# A nanobody against CsbD, mutation by mutation

The target is the general stress protein CsbD from Chryseobacterium, or possibly one domain of it.

Target sequence: METNHNRPRIPFKITGDWKTQSKQLKEKFSVLTDWDLLFTEGKERELIEKVGNRLRKNREEVIDLLKYMNLSSI

Starting nanobody: EVQLVESGGGLVQAGGSLRLSCAASGSITGIEEMGWYRQAPGKQRVVVASITGGGITKYSNSVKGRFTISRDNAKNTVYLQMNSLKPEDTAVYYCWLYLISIRLYWGQGTQVTVSS

Modelled complex:
């Protein structure tokens, strides 16, 4: 069965320096807490839910935000 | 809703230059940041460069001093001037765009091949 993706083929995964990325997220969205951004490898779903709840964003919006944080963390 | 089209890739000898363009079209309501990443076959994605809506540029260490990112605000187009190219720069280059509305887009990529 073909994958049904509407976007370029970059699989979502938290990569790079999450400490730096999460710090930048807190700077961008002051409502986020350290608890909201607590992340364990493989727990992307839980992170997405916490951030989405805090920012009142749906799953897709949060995934886009997290992908952006990775791309922007040069 | 938003489409990104890269162009300017090709084959070039080491030490040469290429200029990539990425034109954004569609419903563009505010660009927070645009940039480039690259990926060679069988290798991990490598972040290259970005430029914010306010014009602040960022570069990975591997390209700093050799590549220059710029944008044309009137055309919603971002450019990557690549100088002093090395075989290690060989990859498909993808542009990406992040809108203030928390939407991320990227294009289909353009191949850059640097021969020794």
């Amino acid at each position: 069965m073909e994958t049904n993706h509407n976007r370029p083929r970059i699989p979502f995964k938290i990569t790079g320096d999450w400490k730096t990325q999460s710090k930048q997220l807190k700077e961008k969205f002051s409502v986020l807490t350290d608890w909201d951004l607590l992340f364990t490898e493989g727990k992307e779903r839980e992170l997405i839910e916490k951030v989405g709840n805090r920012l009142r964003k749906n799953r897709e919006e949060v995934i886009d935000l997290l992908k952006y944080m990775n791309l922007s963390s040069i | 809703e938003v489409q990104l089209v890269e162009s300017g890739g090709g084959l070039v000898q080491a030490g040469g230059s290429l200029r990539l363009s990425c034109a954004a079209s569609g419903s563009i309501t505010g660009i927070e940041e645009m940039g480039w990443y690259r990926q060679a076959p069988g290798k991990q994605r490598v972040v290259v460069a970005s430029i914010t809506g306010g014009g602040i540029t960022k570069y990975s260490n591997s390209v700093k001093g050799r590549f220059t990112i710029s944008r044309d605000n009137a055309k919603n187009t971002v450019y990557l001037q690549m100088n002093s190219l090395k075989p290690e720069d060989t990859a498909v280059y993808y542009c990406w765009l992040y809108l203030i509305s928390i939407r991320l887009y990227w294009g289909q990529g353009t191949q850059v091949t640097v021969s020794s």

The site is largely helical. Target Leu65, Tyr68 and Leu71 offer a hydrophobic surface, with Ser72 and the loop residue Ile74 beyond it and the charged Lys28, Glu61, Asp64 and Lys67 nearby. All structures and binding effects here come from computed models of the complex, not from measurement. Residues are numbered sequentially along each chain, without an antibody scheme.

Each step mutates the template, meaning the best nanobody so far.

## The CDR3 loop

Binder Leu104 rests against target Asp64, Lys67 and Leu71, and its backbone hydrogen-bonds to Asp64. What does L104K do?

Prediction: The variant is far less likely to bind, by the model, and is set aside. No reliable binding orientation emerges. Lysine probably suits this spot poorly because it brings a charge to a nonpolar contact, close to the positive target Lys67.

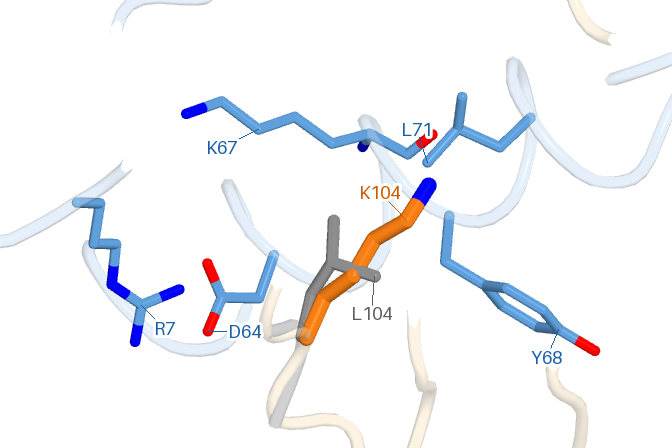
L104K laid onto the template's pose, with the old side chain gray, the new one orange and target residues, including Asp64, Lys67 and Leu71, blue. The close-ups each come from a single predicted structure, whose polar contacts are dashed; a bond that most other predictions lack is treated as absent in the text.

Binder Ile100 has no lasting contact with the target. Can I100E make a difference?

Prediction: The mutation is predicted to be beneficial and enters the template. Glu100 also lacks a steady partner. Elsewhere, binder Tyr105 meets target His5, while binder Ile102 leaves target Lys57 and Leu65, and binder Trp106 leaves target Lys67. Glutamate may suit an exposed position better than isoleucine, but the contacts do not explain the gain.

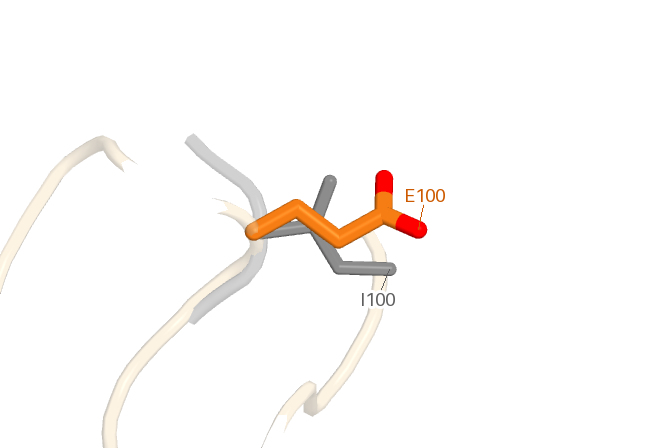
I100E, with no target residue near enough to draw.

Binder Leu104 still lies against target Asp64, Lys67 and Leu71. How does an aromatic ring fare there, in L104Y?

Prediction: This is a much poorer predicted binder, and leucine stays. The model cannot place the variant with confidence. The large, rigid ring plausibly crowds a space that fits leucine.

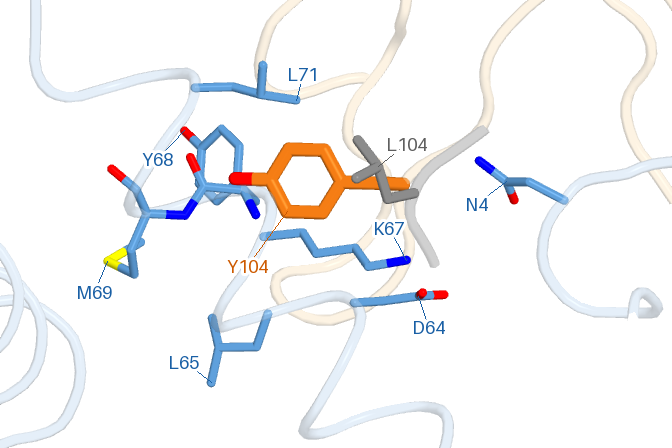
L104Y superimposed on the template's pose, near target Asp64, Lys67, Tyr68 and Leu71.

Binder Arg103 forms a salt bridge with target Asp64, and both it and binder Tyr105 touch target His5. What follows from R103K and Y105F together?

Prediction: The pair is predicted to be neutral and is not kept. Lys103 preserves the salt bridge, but neither new residue holds on to His5. Binder Arg45 also loses the template's hydrogen bond to target Asn70 and contact with target Leu71. These lost contacts appear to count for little.

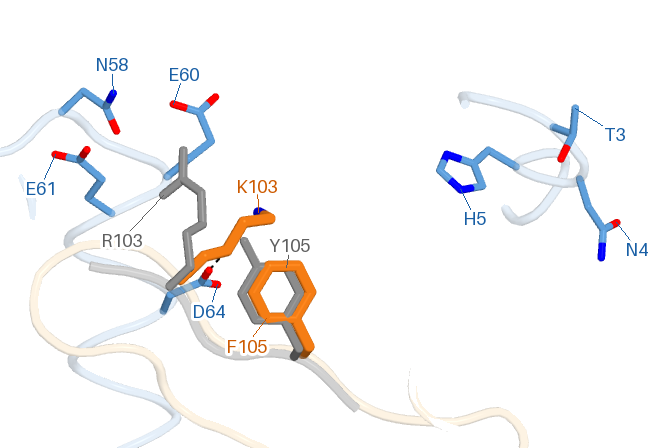
R103K and Y105F, with target residues including His5, Glu61 and Asp64.

## Around the target helix, from all three CDRs

Binder Gly53, in CDR2, has no steady partner on the target. What if G53S gives it a side chain?

Prediction: The mutation is predicted to be tolerated, with no real gain, so the template is unchanged. Ser53 finds no partner either, which may explain the indifference. Binder Trp106 picks up target Arg7, while binder Arg45 releases target Asn70 and Leu71.

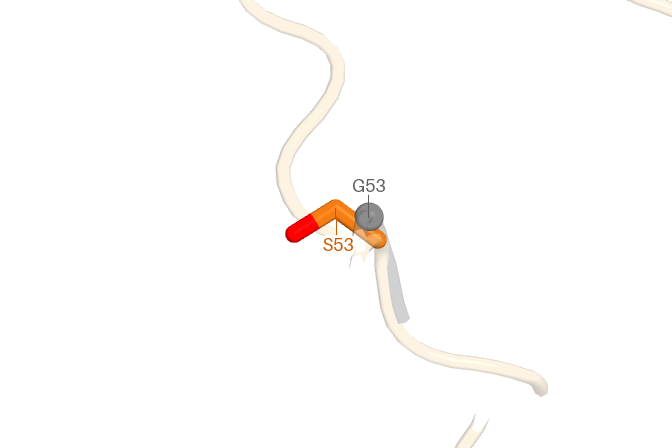
G53S, with no target residue within drawing range.

In CDR3, binder Tyr98 lies against target Leu65 and Tyr68. What comes of exchanging one ring for another with Y98H?

Prediction: The exchange is predicted to be severely damaging and is dropped. No dependable arrangement of the complex is found. Histidine is smaller and more polar, and probably covers this hydrophobic patch poorly.

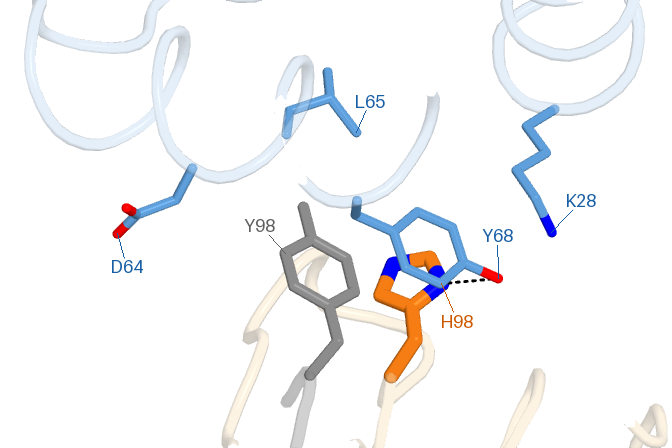
Y98H beside target Lys28, Asp64, Leu65 and Tyr68.

Binder Glu32, in CDR1, makes a salt bridge with target Lys28, and both touches and hydrogen-bonds to target Tyr68. How does E32L compare?

Prediction: It is a poorer predicted binder, so glutamate remains. Leu32 makes no stable contact. Binder Arg45, Arg103 and Tyr105 also lose their respective links to target Leu71, Asp64 and His5. The likely cost is that leucine can supply neither the charge pairing nor the hydrogen bond.

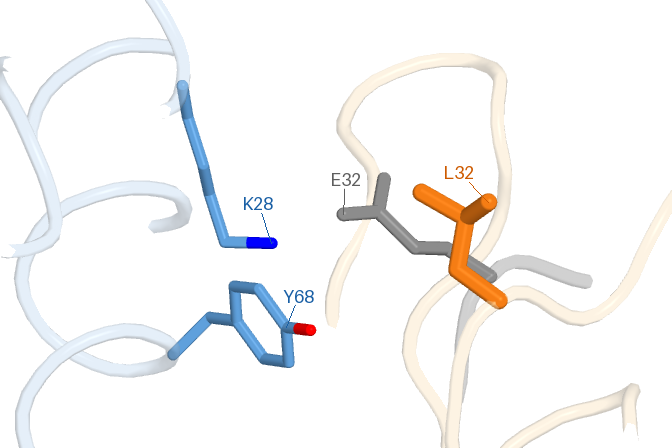
E32L with target Lys28 and Tyr68.

Binder Ile102, in CDR3, only grazes target Glu61 and Asp64 in this template. What does the positive charge of I102R bring?

Prediction: The effect is predicted to be neutral, and isoleucine is retained. Arg102 reaches target Phe29 but sits near the similarly charged target Lys28, so new packing and repulsion may cancel. The target contacts of binder Arg45 and Tyr105 disappear as well.

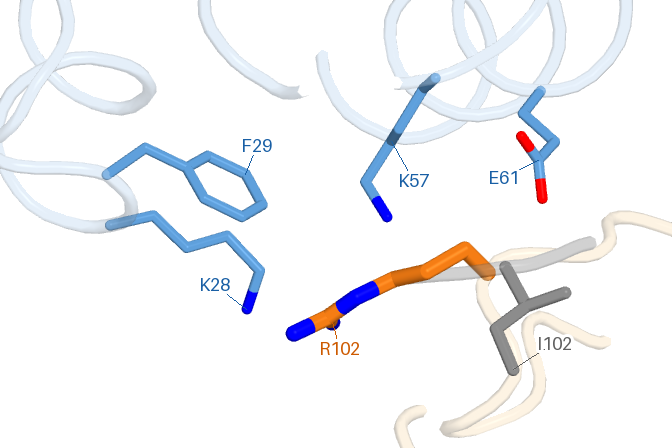
I102R among target Lys28, Phe29, Lys57 and Glu61.

Return to binder Tyr98, lying on target Leu65 and Tyr68. What happens when Y98G removes the side chain?

Prediction: Binding becomes far less likely, by the model, and the template stands. The variant has no convincing docked position. Glycine presumably leaves the patch uncovered and may also loosen the loop.

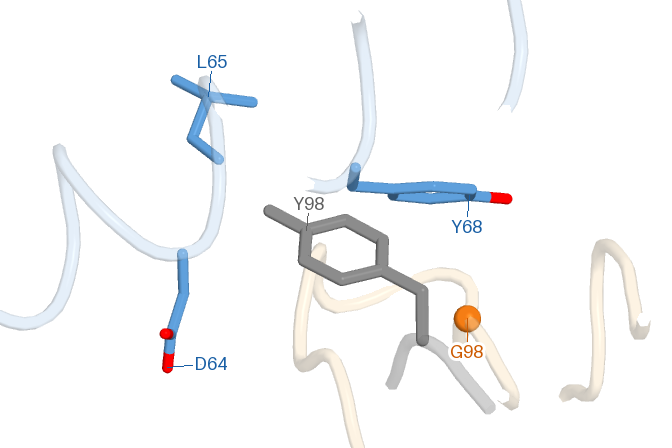
Y98G next to target Asp64, Leu65 and Tyr68.

## The two ends of CDR3

Binder Tyr105 leans on target His5, near the target's N-terminus. What is the effect of Y105L?

Prediction: The mutation is predicted to be deleterious and is not adopted. Leu105 has no steady contact, and the nanobody shifts. Binder Ile102 regains target Lys57 and Leu65, while binder Arg45 loses its contacts and binder Arg103 its salt bridge. The earlier Phe105 variant loses His5 without penalty, so a ring here may matter mainly for positioning the loop.

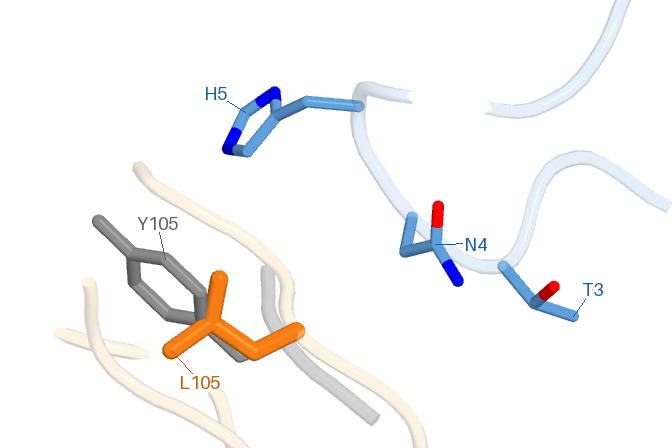
Y105L with target Thr3, Asn4 and His5.

At the loop's other end, binder Trp96 spans target Tyr68 and Leu71. How does another hydrophobic residue do, in W96M?

Prediction: The result is a far poorer predicted binder, and tryptophan stays. Met96 merely brushes Tyr68, and the nanobody moves on the target. Target Leu71 gains binder Trp106 but loses binder Val47 and Arg45. A slender, flexible chain probably cannot replace the broad face of the indole ring.

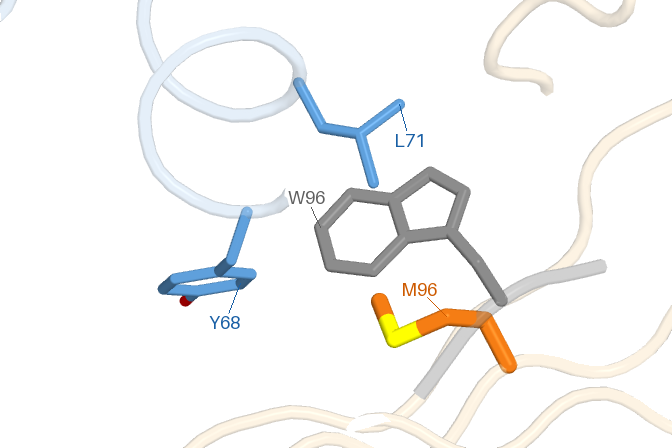
W96M facing target Tyr68 and Leu71.

## The glutamates of CDR1

Binder Glu33 hydrogen-bonds to target Tyr68 and Ser72, and also rests against that tyrosine. Where does E33L lead?

Prediction: It is predicted to be strongly deleterious and is discarded. The model settles on no trustworthy complex. Leucine's side chain cannot accept hydrogen bonds, which suggests that the two target hydroxyls need a polar partner.

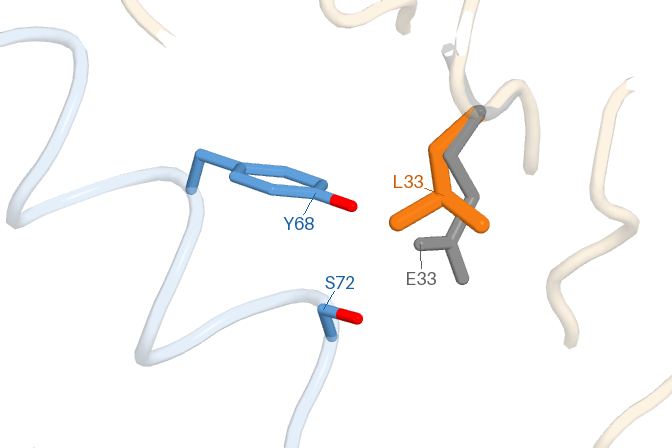
E33L laid onto the template's pose, with target Tyr68 and Ser72.

Next door, binder Glu32 pairs with target Lys28 and hydrogen-bonds to target Tyr68 while lying against it. What about an unbranched replacement, E32M?

Prediction: The variant is less likely to bind, by the model, so Glu32 is kept. Met32 still touches Tyr68, but both polar interactions vanish, as do the contacts of binder Arg45 and the salt bridge of binder Arg103. Together with E32L, this suggests that nonpolar bulk cannot stand in for the carboxylate.

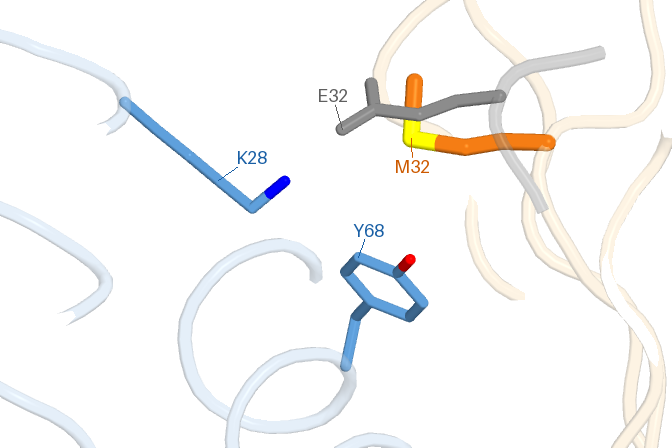
E32M alongside target Lys28 and Tyr68.

## CDR3 and CDR2 along the target's C-terminal stretch

Binder Tyr98 covers target Leu65 and Tyr68, while binder Glu100 has no regular partner. What do Y98F and E100G do together?

Prediction: The pair is predicted to be advantageous, and this variant becomes the template. Phe98 keeps both contacts, Gly100 makes no steady one, and binder Ile102 returns to target Leu65. Binder Arg103 loses its salt bridge, and binder Arg45 and Tyr105 leave target Leu71 and His5, respectively. Removing the hydroxyl may suit the hydrophobic patch, and glycine may let the loop adjust, but this step cannot separate the two.

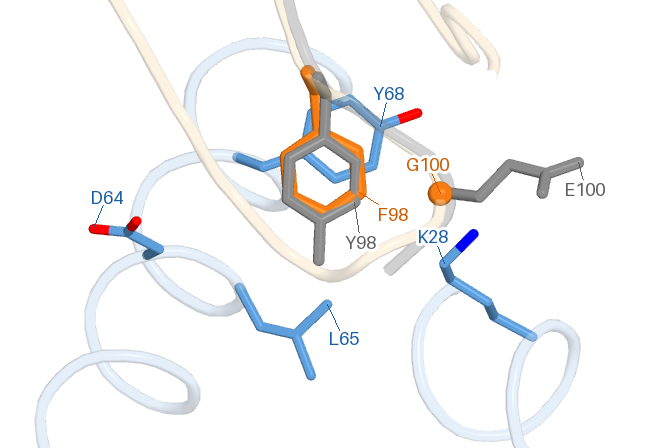
Y98F and E100G, with target Lys28, Asp64, Leu65 and Tyr68.

Binder Ser50, in CDR2, just reaches target Ile74. What does the much larger side chain of S50W do?

Prediction: It is predicted to be highly damaging, and serine remains. Trp50 does press against target Ser72 and Ile74, and the salt bridge of binder Arg103 returns. However, binder Glu33 and Lys58 lose their hydrogen bonds to Ser72. The ring seems to displace polar interactions worth more than the packing it adds.

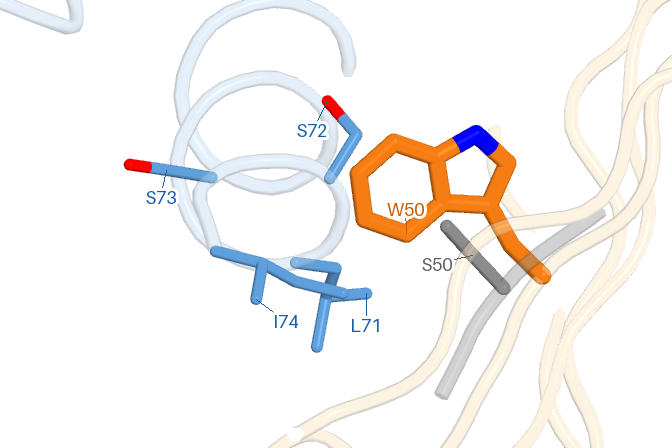
S50W near target Leu71, Ser72, Ser73 and Ile74.

Binder Phe98 sits on target Leu65 and Tyr68. What if F98Y restores the hydroxyl while binder Gly100 stays?

Prediction: This gives a much poorer predicted binder, so phenylalanine is retained. Tyr98 touches Tyr68 but no longer Leu65, and binder Ile102 loses target Glu61. The reversal isolates position 98: with Gly100 present, the model clearly prefers phenylalanine, perhaps because a hydroxyl keeps the ring from settling against Leu65 in this loop.

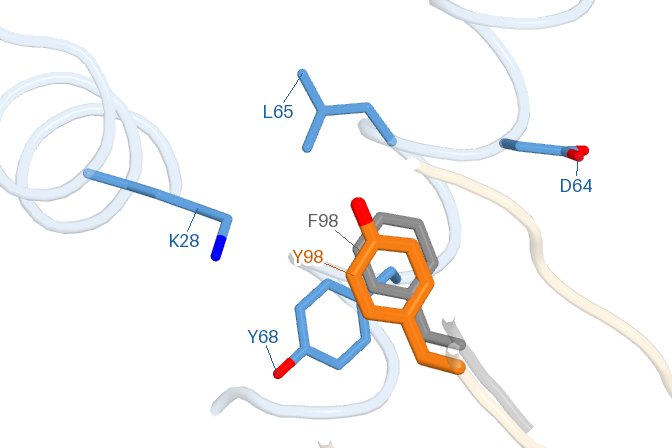
F98Y among target Lys28, Asp64, Leu65 and Tyr68.

Binder Leu104 keeps its backbone hydrogen bond to target Asp64 and its packing against target Asp64, Lys67 and Leu71. How does a residue of similar size fare, in L104N?

Prediction: The mutation is predicted to be strongly deleterious, and the template holds. No well-defined complex results. Asparagine resembles leucine in shape but is polar, so with the lysine and tyrosine results, this points to a need for both moderate size and hydrophobicity.

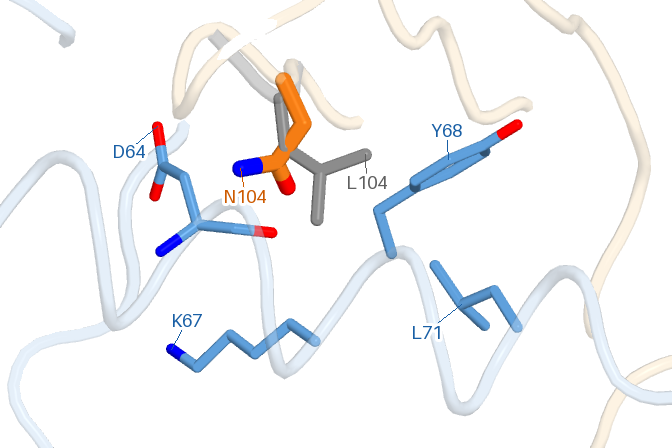
L104N placed on the template's pose, with target Asp64, Lys67, Tyr68 and Leu71.

## The whole interface

The best design comes from the step combining Y98F and E100G, and differs from the start by Y98F and I100G. It is a far better predicted binder than the starting nanobody, and its interface is modelled with confidence.

Final nanobody: EVQLVESGGGLVQAGGSLRLSCAASGSITGIEEMGWYRQAPGKQRVVVASITGGGITKYSNSVKGRFTISRDNAKNTVYLQMNSLKPEDTAVYYCWLFLGSIRLYWGQGTQVTVSS

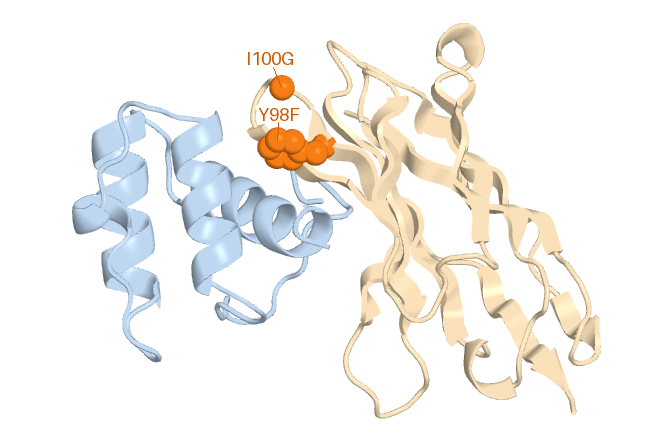
The final complex, with the target pale blue, the binder pale orange and the side chains that differ from the start as orange spheres.

What does this target want from a binder? The predictions favor a fitted hydrophobic cover over target Leu65, Tyr68 and Leu71. On the binder, that means a broad tryptophan at 96, phenylalanine at 98 (tested with glycine at 100) and leucine at 104. Binder framework residues Tyr37 and Val47 add packing against Leu71, though neither is varied here.

Around that core, they favor matched polar groups: binder Glu32 opposite target Lys28, binder Glu33 bonded to target Tyr68 and Ser72, and a small residue at binder position 50 that leaves room for the hydrogen bonds to Ser72, including those from binder Lys58. Binder positions 53, 102 and 103 tolerate the substitutions tried, while 105 seems to prefer an aromatic ring.

The models argue against smaller or more polar residues on the hydrophobic patch, charge or extra bulk at 104, nonpolar replacements for the CDR1 glutamates, and packing gained at the expense of the hydrogen bonds to target Ser72.